# Shaping a nanobody against a DUF1488 family protein

The target is a DUF1488 family protein from Paraburkholderia, or possibly one domain of it. The site considered here combines a helical surface with a loop near the start of the chain.

Target sequence: MQSEIESDVAITADRQAVNFTVKVRGRPVYCSVTRQALEEWFWLPKQASDEKLLKAFFDGVNRISAVATRKSLRTGTGESRLVLEKRDFEIGI

Starting nanobody: QVQLVETGGGLVQPGGSLRLSCTASGFTLSSAINTWYRQAPGKQRELVAVIFPKSGDTNYTDSVRGRFTISRDNTKNMVYLQMNSLKPEDTAVYYCNVVNYGSWGQGTQVTVSS

Here is the predicted structure of the unmutated complex.
């Protein structure tokens, strides 16, 4: 019976981020991406509904996951949750 | 306690089709953001498809776009994943889920093999 894997995607209670999980080197990394990052880089309108917030997240999920993986490898240490802010998507300019 | 149940998996040859179904007991799927994930042996669980309740918009991971279709039948409280043109790399356990609900079913095994 395969249960008890955490929900991979959830909106935070304050609605300012989307929580998700990536696996890096075989270990789960618990992440969030801020609403501001989604507004800046994934065309989320300001004051957008939860549905639009999650649509922006899912539309960008490949890039968001890649950025999370790179930041995890760069910062390394076991903080409880890796937060992706809008600055984290500027790498590569 | 809410349970999500995946059905419809099986063994199929490359190029074949399967339709997966997701049901929930005691829970209405039509107001939720419904997702399909898959997990191949030794790999992380990956998002496959999403359907949004109000807009009806859908999205897919690139490897399945054009071959897989997520849909919903509100009269039956069911979500589906139609899988066409199946390839060996689609072999995985498939799970349905609901955003912010936090529960996983047992999944349904899909095996694509000659």
């Amino acid at each position: 019976m395969q249960s008890e894997i955490e929900s991979d995607v959830a909106i935070t209670a304050d609605r300012q981020a989307v929580n998700f999980t990536v696996k890096v080197r075989g270990r789960p990394v618990y992440c969030s991406v801020t609403r501001q990052a989604l507004e800046e880089w994934f065309w989320l309108p300001k004051q957008a509904s939860d549905e639009k917030l999650l649509k922006a997240f899912f539309d960008g999920v490949n890039r968001i996951s890649a950025v999370a993986t790179r930041k995890s490898l760069r910062t390394g240490t076991g903080e409880s949750r890796l937060v992706l802010e809008k600055r984290d998507f500027e790498i590569g300019i | 306690q809410v349970q999500l149940v995946e059905t419809g998996g099986g063994l199929v040859q490359p190029g074949g089709s399967l339709r997966l179904s997701c049901t929930a007991s005691g829970f209405t799927l039509s107001s939720a953001i419904n997702t399909w994930y898959r997990q191949a042996p030794g790999k992380q669980r990956e998002l496959v498809a999403v359907i949004f309740p109000k807009s009806g918009d859908t999205n897919y991971t690139d490897s399945v776009r054009g071959r897989f279709t997520i849909s919903r039948d509100n009269t039956k409280n069911m979500v589906y994943l139609q899988m066409n043109s199946l390839k060996p790399e689609d072999t995985a356990v498939y799970y349905c889920n609901v955003v912010n609900y936090g529960s996983w079913g047992q999944g349904t095994q899909v095996t694509v093999s000659s």

All structures and binding outcomes described here are computed predictions, and none comes from an experiment. Residues are numbered sequentially along each chain, not by an antibody scheme. Each round changes the running best, which is initially the starting nanobody. Changes are always to the binder, whose three variable loops are called CDR1, CDR2 and CDR3.

## Round 1: S55R

In CDR2, S55 hydrogen-bonds to target E51 through both its backbone and its hydroxyl. With arginine here, the nanobody is predicted to bind more weakly, and serine stays. No reliable pose emerges to explain this, though a long, positive side chain may sit poorly near target K55.

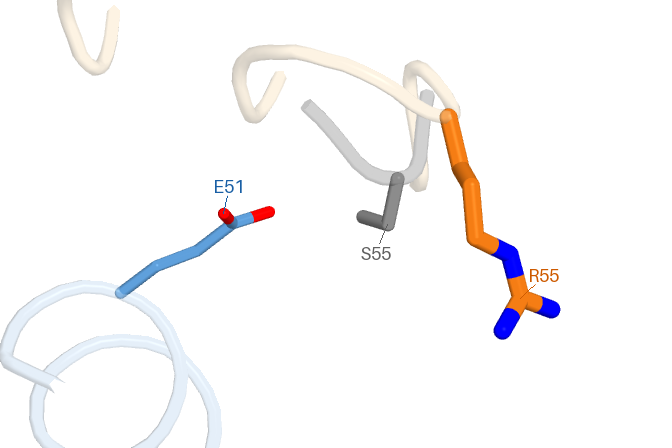
S55R beside target E51, with the old side chain in gray, the new one in orange and the target in blue. Only one of the repeated predictions is pictured each time, with dashes for its possible hydrogen bonds; the text follows the consensus of the predictions, so the two can differ.

## Round 2: V99Y

V99 in CDR3 rests against the hydrophobic target residues L54 and F58. The tyrosine variant is predicted to bind more weakly and is set aside. Its placement is uncertain, but a large ring plausibly crowds a space that suits valine.

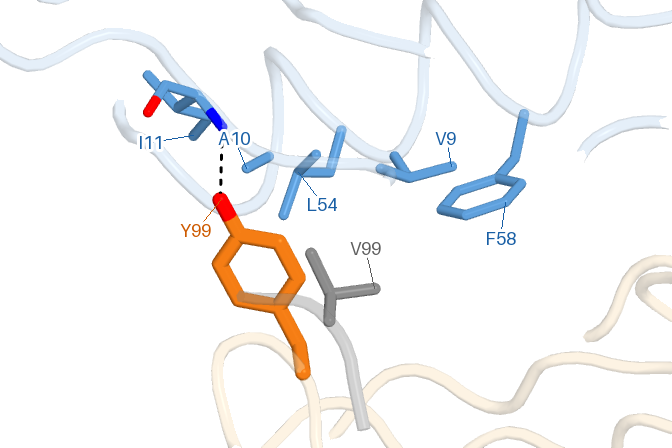
V99Y among target V9, A10, I11, L54 and F58.

## Round 3: S55A and N100L

Binder S55 bonds to target E51, while N100 in CDR3 touches target A10 and hydrogen-bonds to the backbone of I11. The double variant is predicted to bind more weakly, so neither change is kept. Both new side chains lack hydrogen-bonding groups, but there is no dependable pose, and their effects cannot be separated.

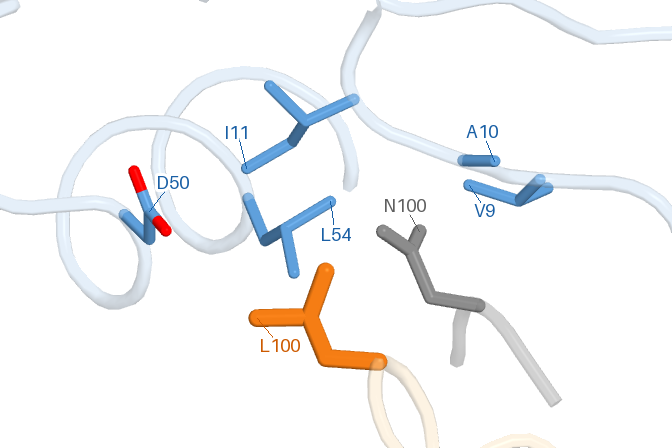
N100L with target V9, A10, I11, D50 and L54.

## Round 4: S55H and N100M

The same binder residues, partners of target E51 and of A10 and I11, now become histidine and methionine. This design is predicted to bind more weakly, leaving the running best unchanged. Its contacts are unresolved. Methionine cannot reproduce the amide's hydrogen bond, though histidine could also be responsible.

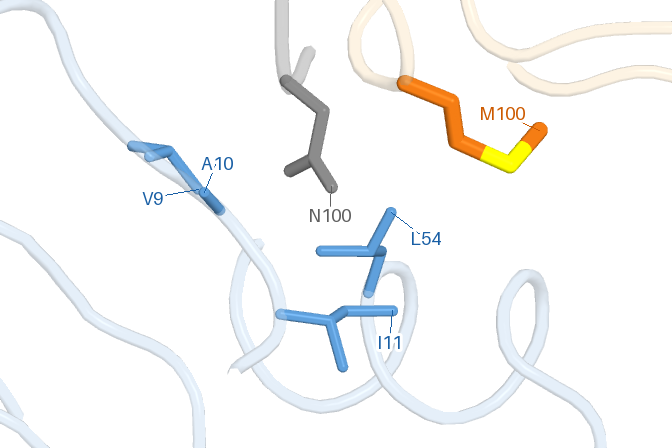
N100M near target V9, A10, I11 and L54.

## Round 5: V99R

Arginine replaces the valine that lies against target L54 and F58. Predicted binding is weaker, and V99 remains. The variant cannot be placed with confidence. Arginine, like tyrosine, is larger and more polar than valine, which suggests that this spot prefers something compact and nonpolar.

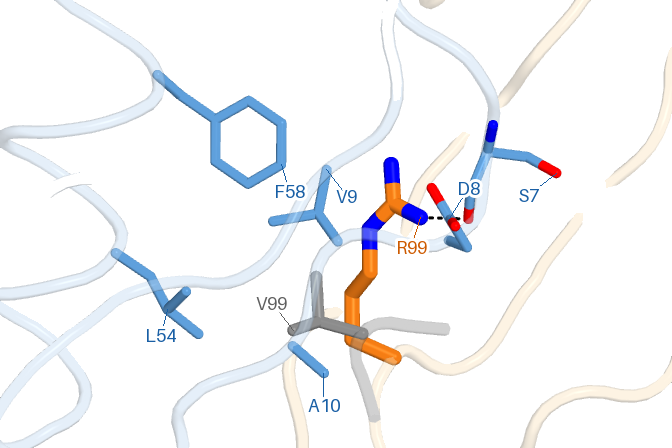
V99R with target S7 through A10, L54 and F58.

## Round 6: I33V and S55D

I33 in CDR1 contacts target L54, and binder S55 has its hydrogen bonds to target E51. With both changes, the design is predicted to bind more tightly and becomes the running best.

V33 still meets target L54, while D55 has no consistent partner. Elsewhere, binder N100 gains contact with target I11, and binder F52 loses contact with target E51. The smaller valine may let the interface settle differently, although neither change is tested alone. The serine's hydrogen bonds appear dispensable in this setting.

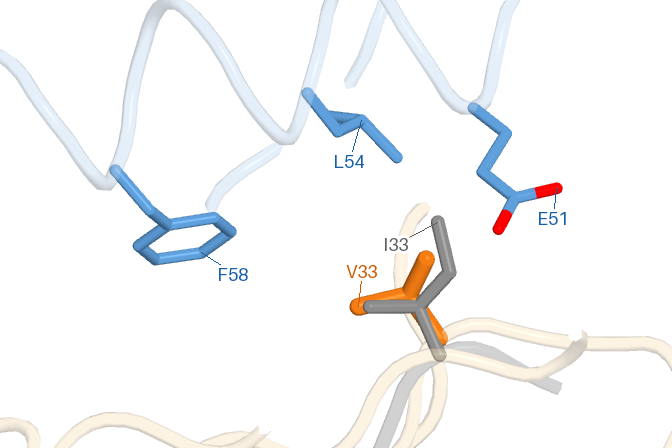
I33V beside target E51, L54 and F58.

## Round 7: L29F and N59W

L29 in CDR1 makes no lasting contact with the target, and N59 in CDR2 now only grazes target F58 and D59. The resulting nanobody is predicted to bind more tightly, and both changes carry forward.

F29 also lacks a steady partner, but W59 lies against target F58 and V61. Its broad ring probably covers hydrophobic surface that asparagine leaves exposed, although an indirect contribution from F29 remains possible.

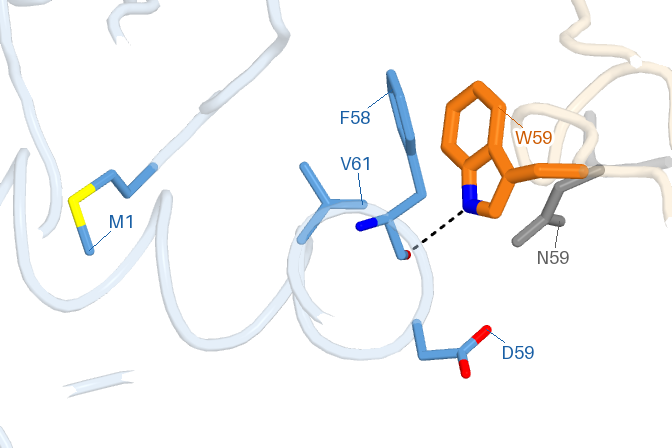
N59W with target M1, F58, D59 and V61.

## Round 8: D55N and Y101L

In the running best, binder D55 forms a salt bridge with target K55 but also sits near the like charge of target E51. Y101 in CDR3 has no regular target contact. The changed design is predicted to bind more tightly and takes over as the running best.

Neither new residue steadily touches the target. A neutral amide may relieve repulsion from E51 enough to offset the lost salt bridge, but the contacts do not reveal what L101 contributes.

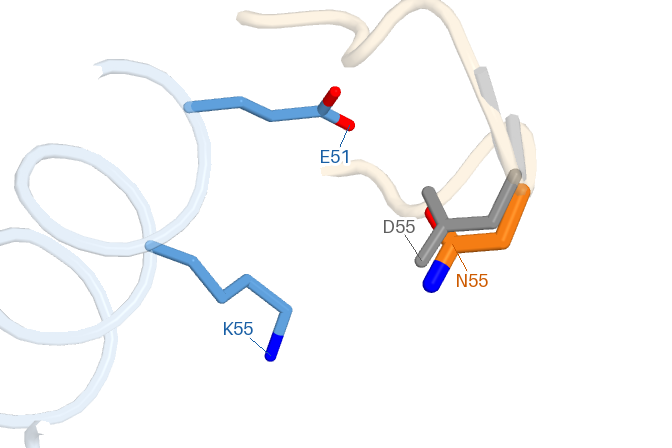
D55N alongside target E51 and K55.

## Round 9: N97V

N97 in CDR3 just brushes target D8. With valine, the nanobody is predicted to bind more weakly, so the change is dropped.

V97 has no stable target contact. Target D8 loses its contact with binder Y37 and gains a hydrogen bond from binder W104, while binder D62 meets target Q2. Position 97 may therefore influence how the target's loop lies against the framework.

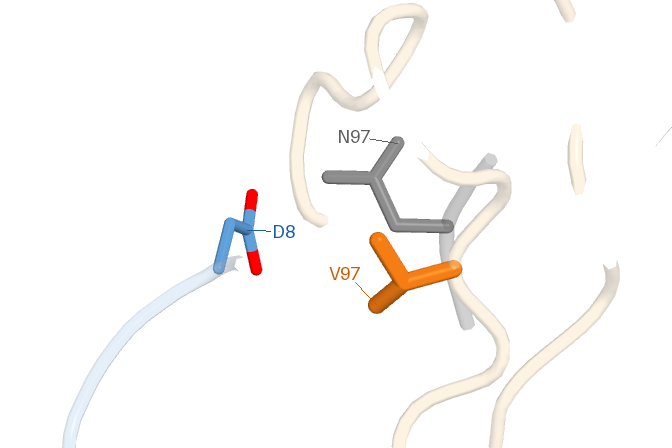
N97V near target D8.

## Round 10: V50K and N97T

V50 in CDR2 presses against target F58, and binder N97 lightly touches target D8. This variant is predicted to bind far more weakly and is discarded. It yields no trustworthy pose. Burying a lysine charge against phenylalanine is a likely cost, though threonine may add to it.

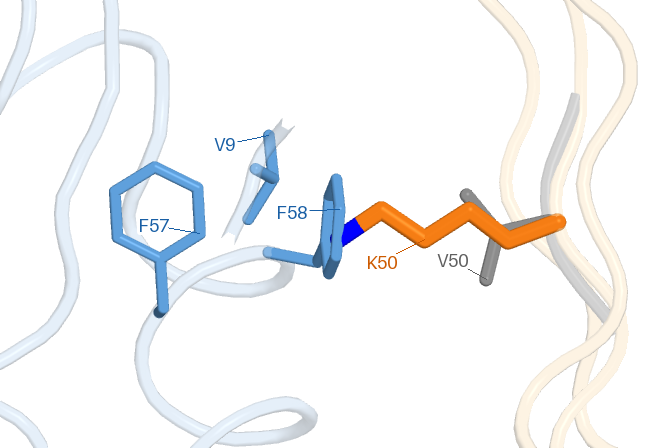
V50K, laid onto the earlier design's pose, with target V9, F57 and F58.

## Round 11: K54R and N100S

K54 in CDR2 lies against target E51 and bonds to it through its own backbone. Binder N100 contacts target A10 and I11 and bonds to the I11 backbone. Predicted binding becomes much weaker, and both changes are rejected.

R54 keeps the backbone bond and adds a salt bridge to E51. S100 retains the A10 contact and the I11 bond and adds a backbone bond with target V9, but no longer nestles against I11. That loss may matter, yet the contacts do not readily explain so large a drop.

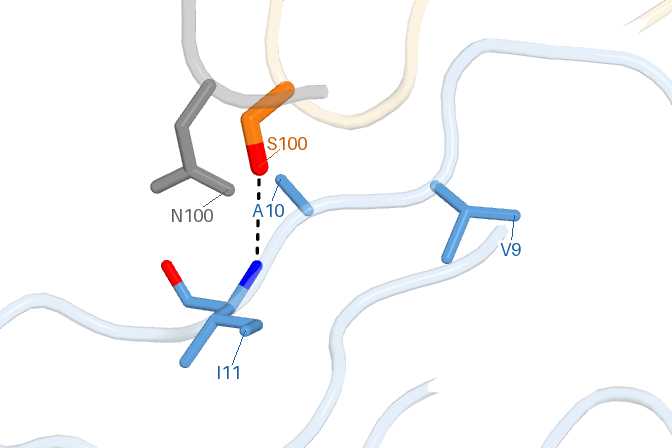
N100S against target V9, A10 and I11.

## Round 12: F52T

The ring of F52 in CDR2 spans target L54, K55 and F58. With threonine as the only change, the design is predicted to bind far more weakly, so F52 stays. No convincing pose is found. A short, polar side chain presumably cannot cover the same stretch of helix.

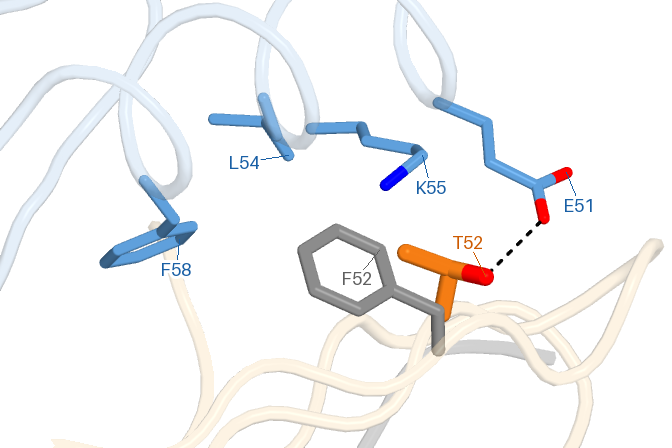
F52T with target E51, L54, K55 and F58.

## Round 13: W59N

Binder W59, which covers target F58 and V61, returns to asparagine. The reverted design is predicted to bind more weakly, and tryptophan is retained.

N59 hydrogen-bonds to the backbone of target F58, and binder D62 gains a backbone bond with target M1. These bonds apparently fail to replace the hydrophobic contact. Because F29 is still present, this round shows that W59 contributes to the prediction in its own right.

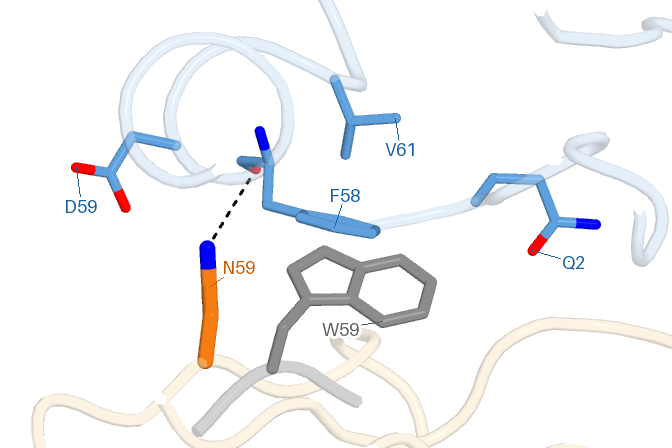
W59N beside target Q2, F58, D59 and V61.

## Round 14: V33I and D57N

Binder V33 touches target L54, while D57 in CDR2 lies against target K55 and forms a salt bridge with it. Together the changes give much weaker predicted binding, and neither is adopted. The pose is uncertain. Removing the charge opposite K55, restoring bulk beside L54, or both could account for the result.

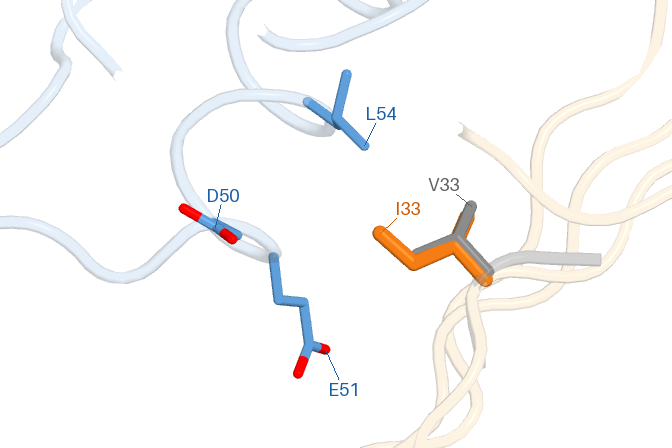
V33I near target D50, E51 and L54.

## Round 15: N97H and N100V

Binder N97 skims target D8, and binder N100 holds target A10 and I11. The variant is predicted to bind far more weakly, so both asparagines remain. No reliable contacts can be assigned. Valine cannot make a side-chain hydrogen bond to I11, and histidine may disturb the loop around D8.

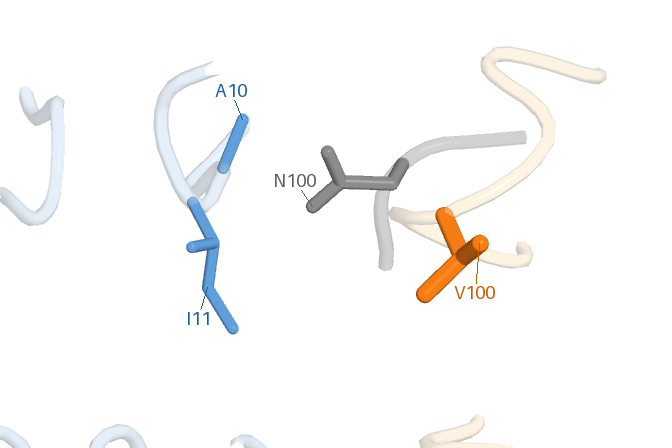
N100V, laid onto the earlier design's pose, with target A10 and I11.

## Round 16: K54S

Binder K54 leans on target E51 and hydrogen-bonds to it through the backbone. With serine, the nanobody is predicted to bind more tightly, making it the running best.

S54 preserves the backbone bond and adds one from its hydroxyl to E51. A short, well-placed donor seems to serve this glutamate better than a flexible lysine, despite lysine's complementary charge.

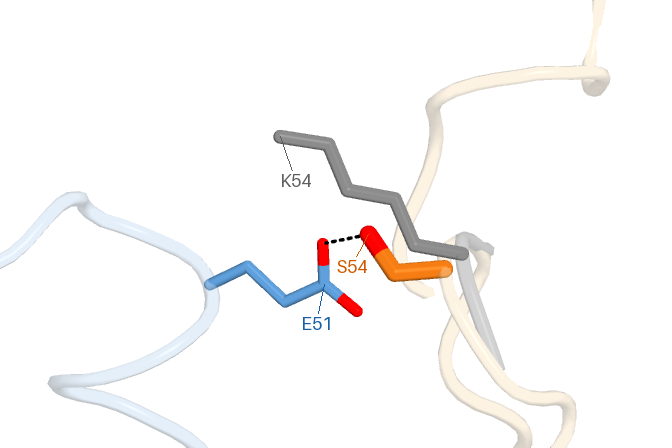
K54S beside target E51.

## Round 17: P53R and N100M

P53 in CDR2 rests on target E51, while binder N100 contacts target A10 and I11 and bonds to the I11 backbone. This combination is predicted to bind far more weakly and is not kept.

R53 touches E51 and adds a backbone hydrogen bond and a salt bridge to it. M100 touches I11 but loses the hydrogen bond and the A10 contact. Those losses, or the loss of proline's rigidity, may outweigh the new charge pair.

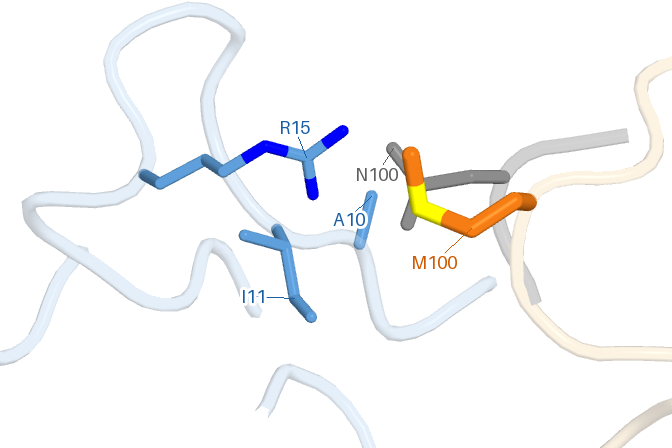
N100M with target A10, I11 and R15.

## Round 18: D57S and W59N

Binder D57 pairs with target K55, and binder W59 covers target F58 and V61. Weaker binding is predicted after the changes, so the running best stands.

S57 scarcely reaches K55, and N59 bonds to the F58 backbone. W59N is already unfavorable alone in round 13, so this result does not establish the value of the salt bridge.

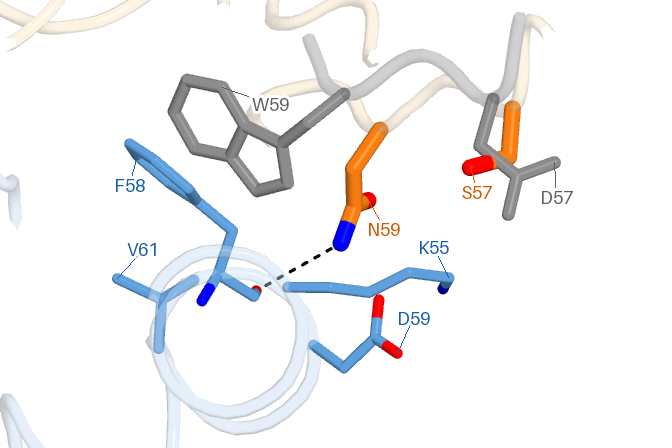
W59N and D57S with target K55, F58, D59 and V61.

## Round 19: S54Q and N100G

Binder S54 bonds to target E51 through backbone and hydroxyl, and binder N100 engages target A10 and I11. The new design is predicted to bind far more weakly and is set aside.

Q54 touches E51 and keeps the backbone bond but not the side-chain bond. G100 makes only a backbone bond with target V9. The pose also shifts: binder V33 leaves target L54, binder V99 meets target V9 and F58, and binder W59 bonds to the F58 backbone. Losing side-chain anchors on both helix and loop may permit this movement.

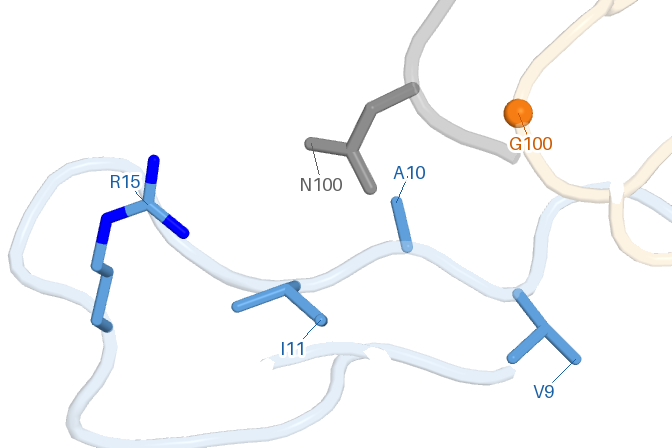
N100G near target V9, A10, I11 and R15.

## The final design

The overall best comes from round 16 and carries L29F, I33V, K54S, S55N, N59W and Y101L. It is predicted to bind far more tightly than the starting nanobody, with moderate confidence in the modelled interface.

Final nanobody: QVQLVETGGGLVQPGGSLRLSCTASGFTFSSAVNTWYRQAPGKQRELVAVIFPSNGDTWYTDSVRGRFTISRDNTKNMVYLQMNSLKPEDTAVYYCNVVNLGSWGQGTQVTVSS

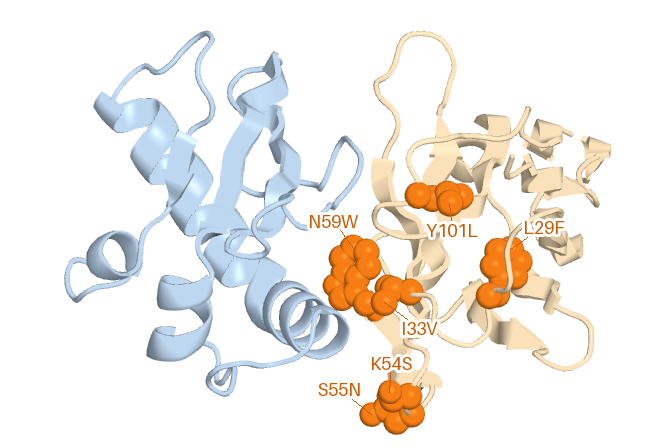
The final complex, with the target in pale blue, the binder in pale orange and side chains that differ from the start as orange spheres.

## What this target wants from a binder

The predictions favor hydrophobic cover over target L54, F58 and V61. Large aromatics at binder positions 52 and 59 supply it, each supported by a single-change comparison, alongside compact valines at 33, 50 and 99.

Around that patch, they favor short polar side chains. Binder S54 offers a hydroxyl to target E51, and binder D57 pairs with target K55. Binder N100 holds the target's loop at A10 and I11, while framework residues Y37, Q44, L47 and W104 meet the preceding stretch. Every design replacing D57 or N100 has weaker predicted binding, although each also carries another change. Asparagine is also preferred to valine at binder position 97.

The predictions argue against bulky or charged residues at binder position 99, arginine at 55, small polar replacements for the aromatics, and probably charge at 50. Extra salt bridges to target E51 do not rescue designs that also give up N100, so an added contact should be weighed against what the rest of the interface loses.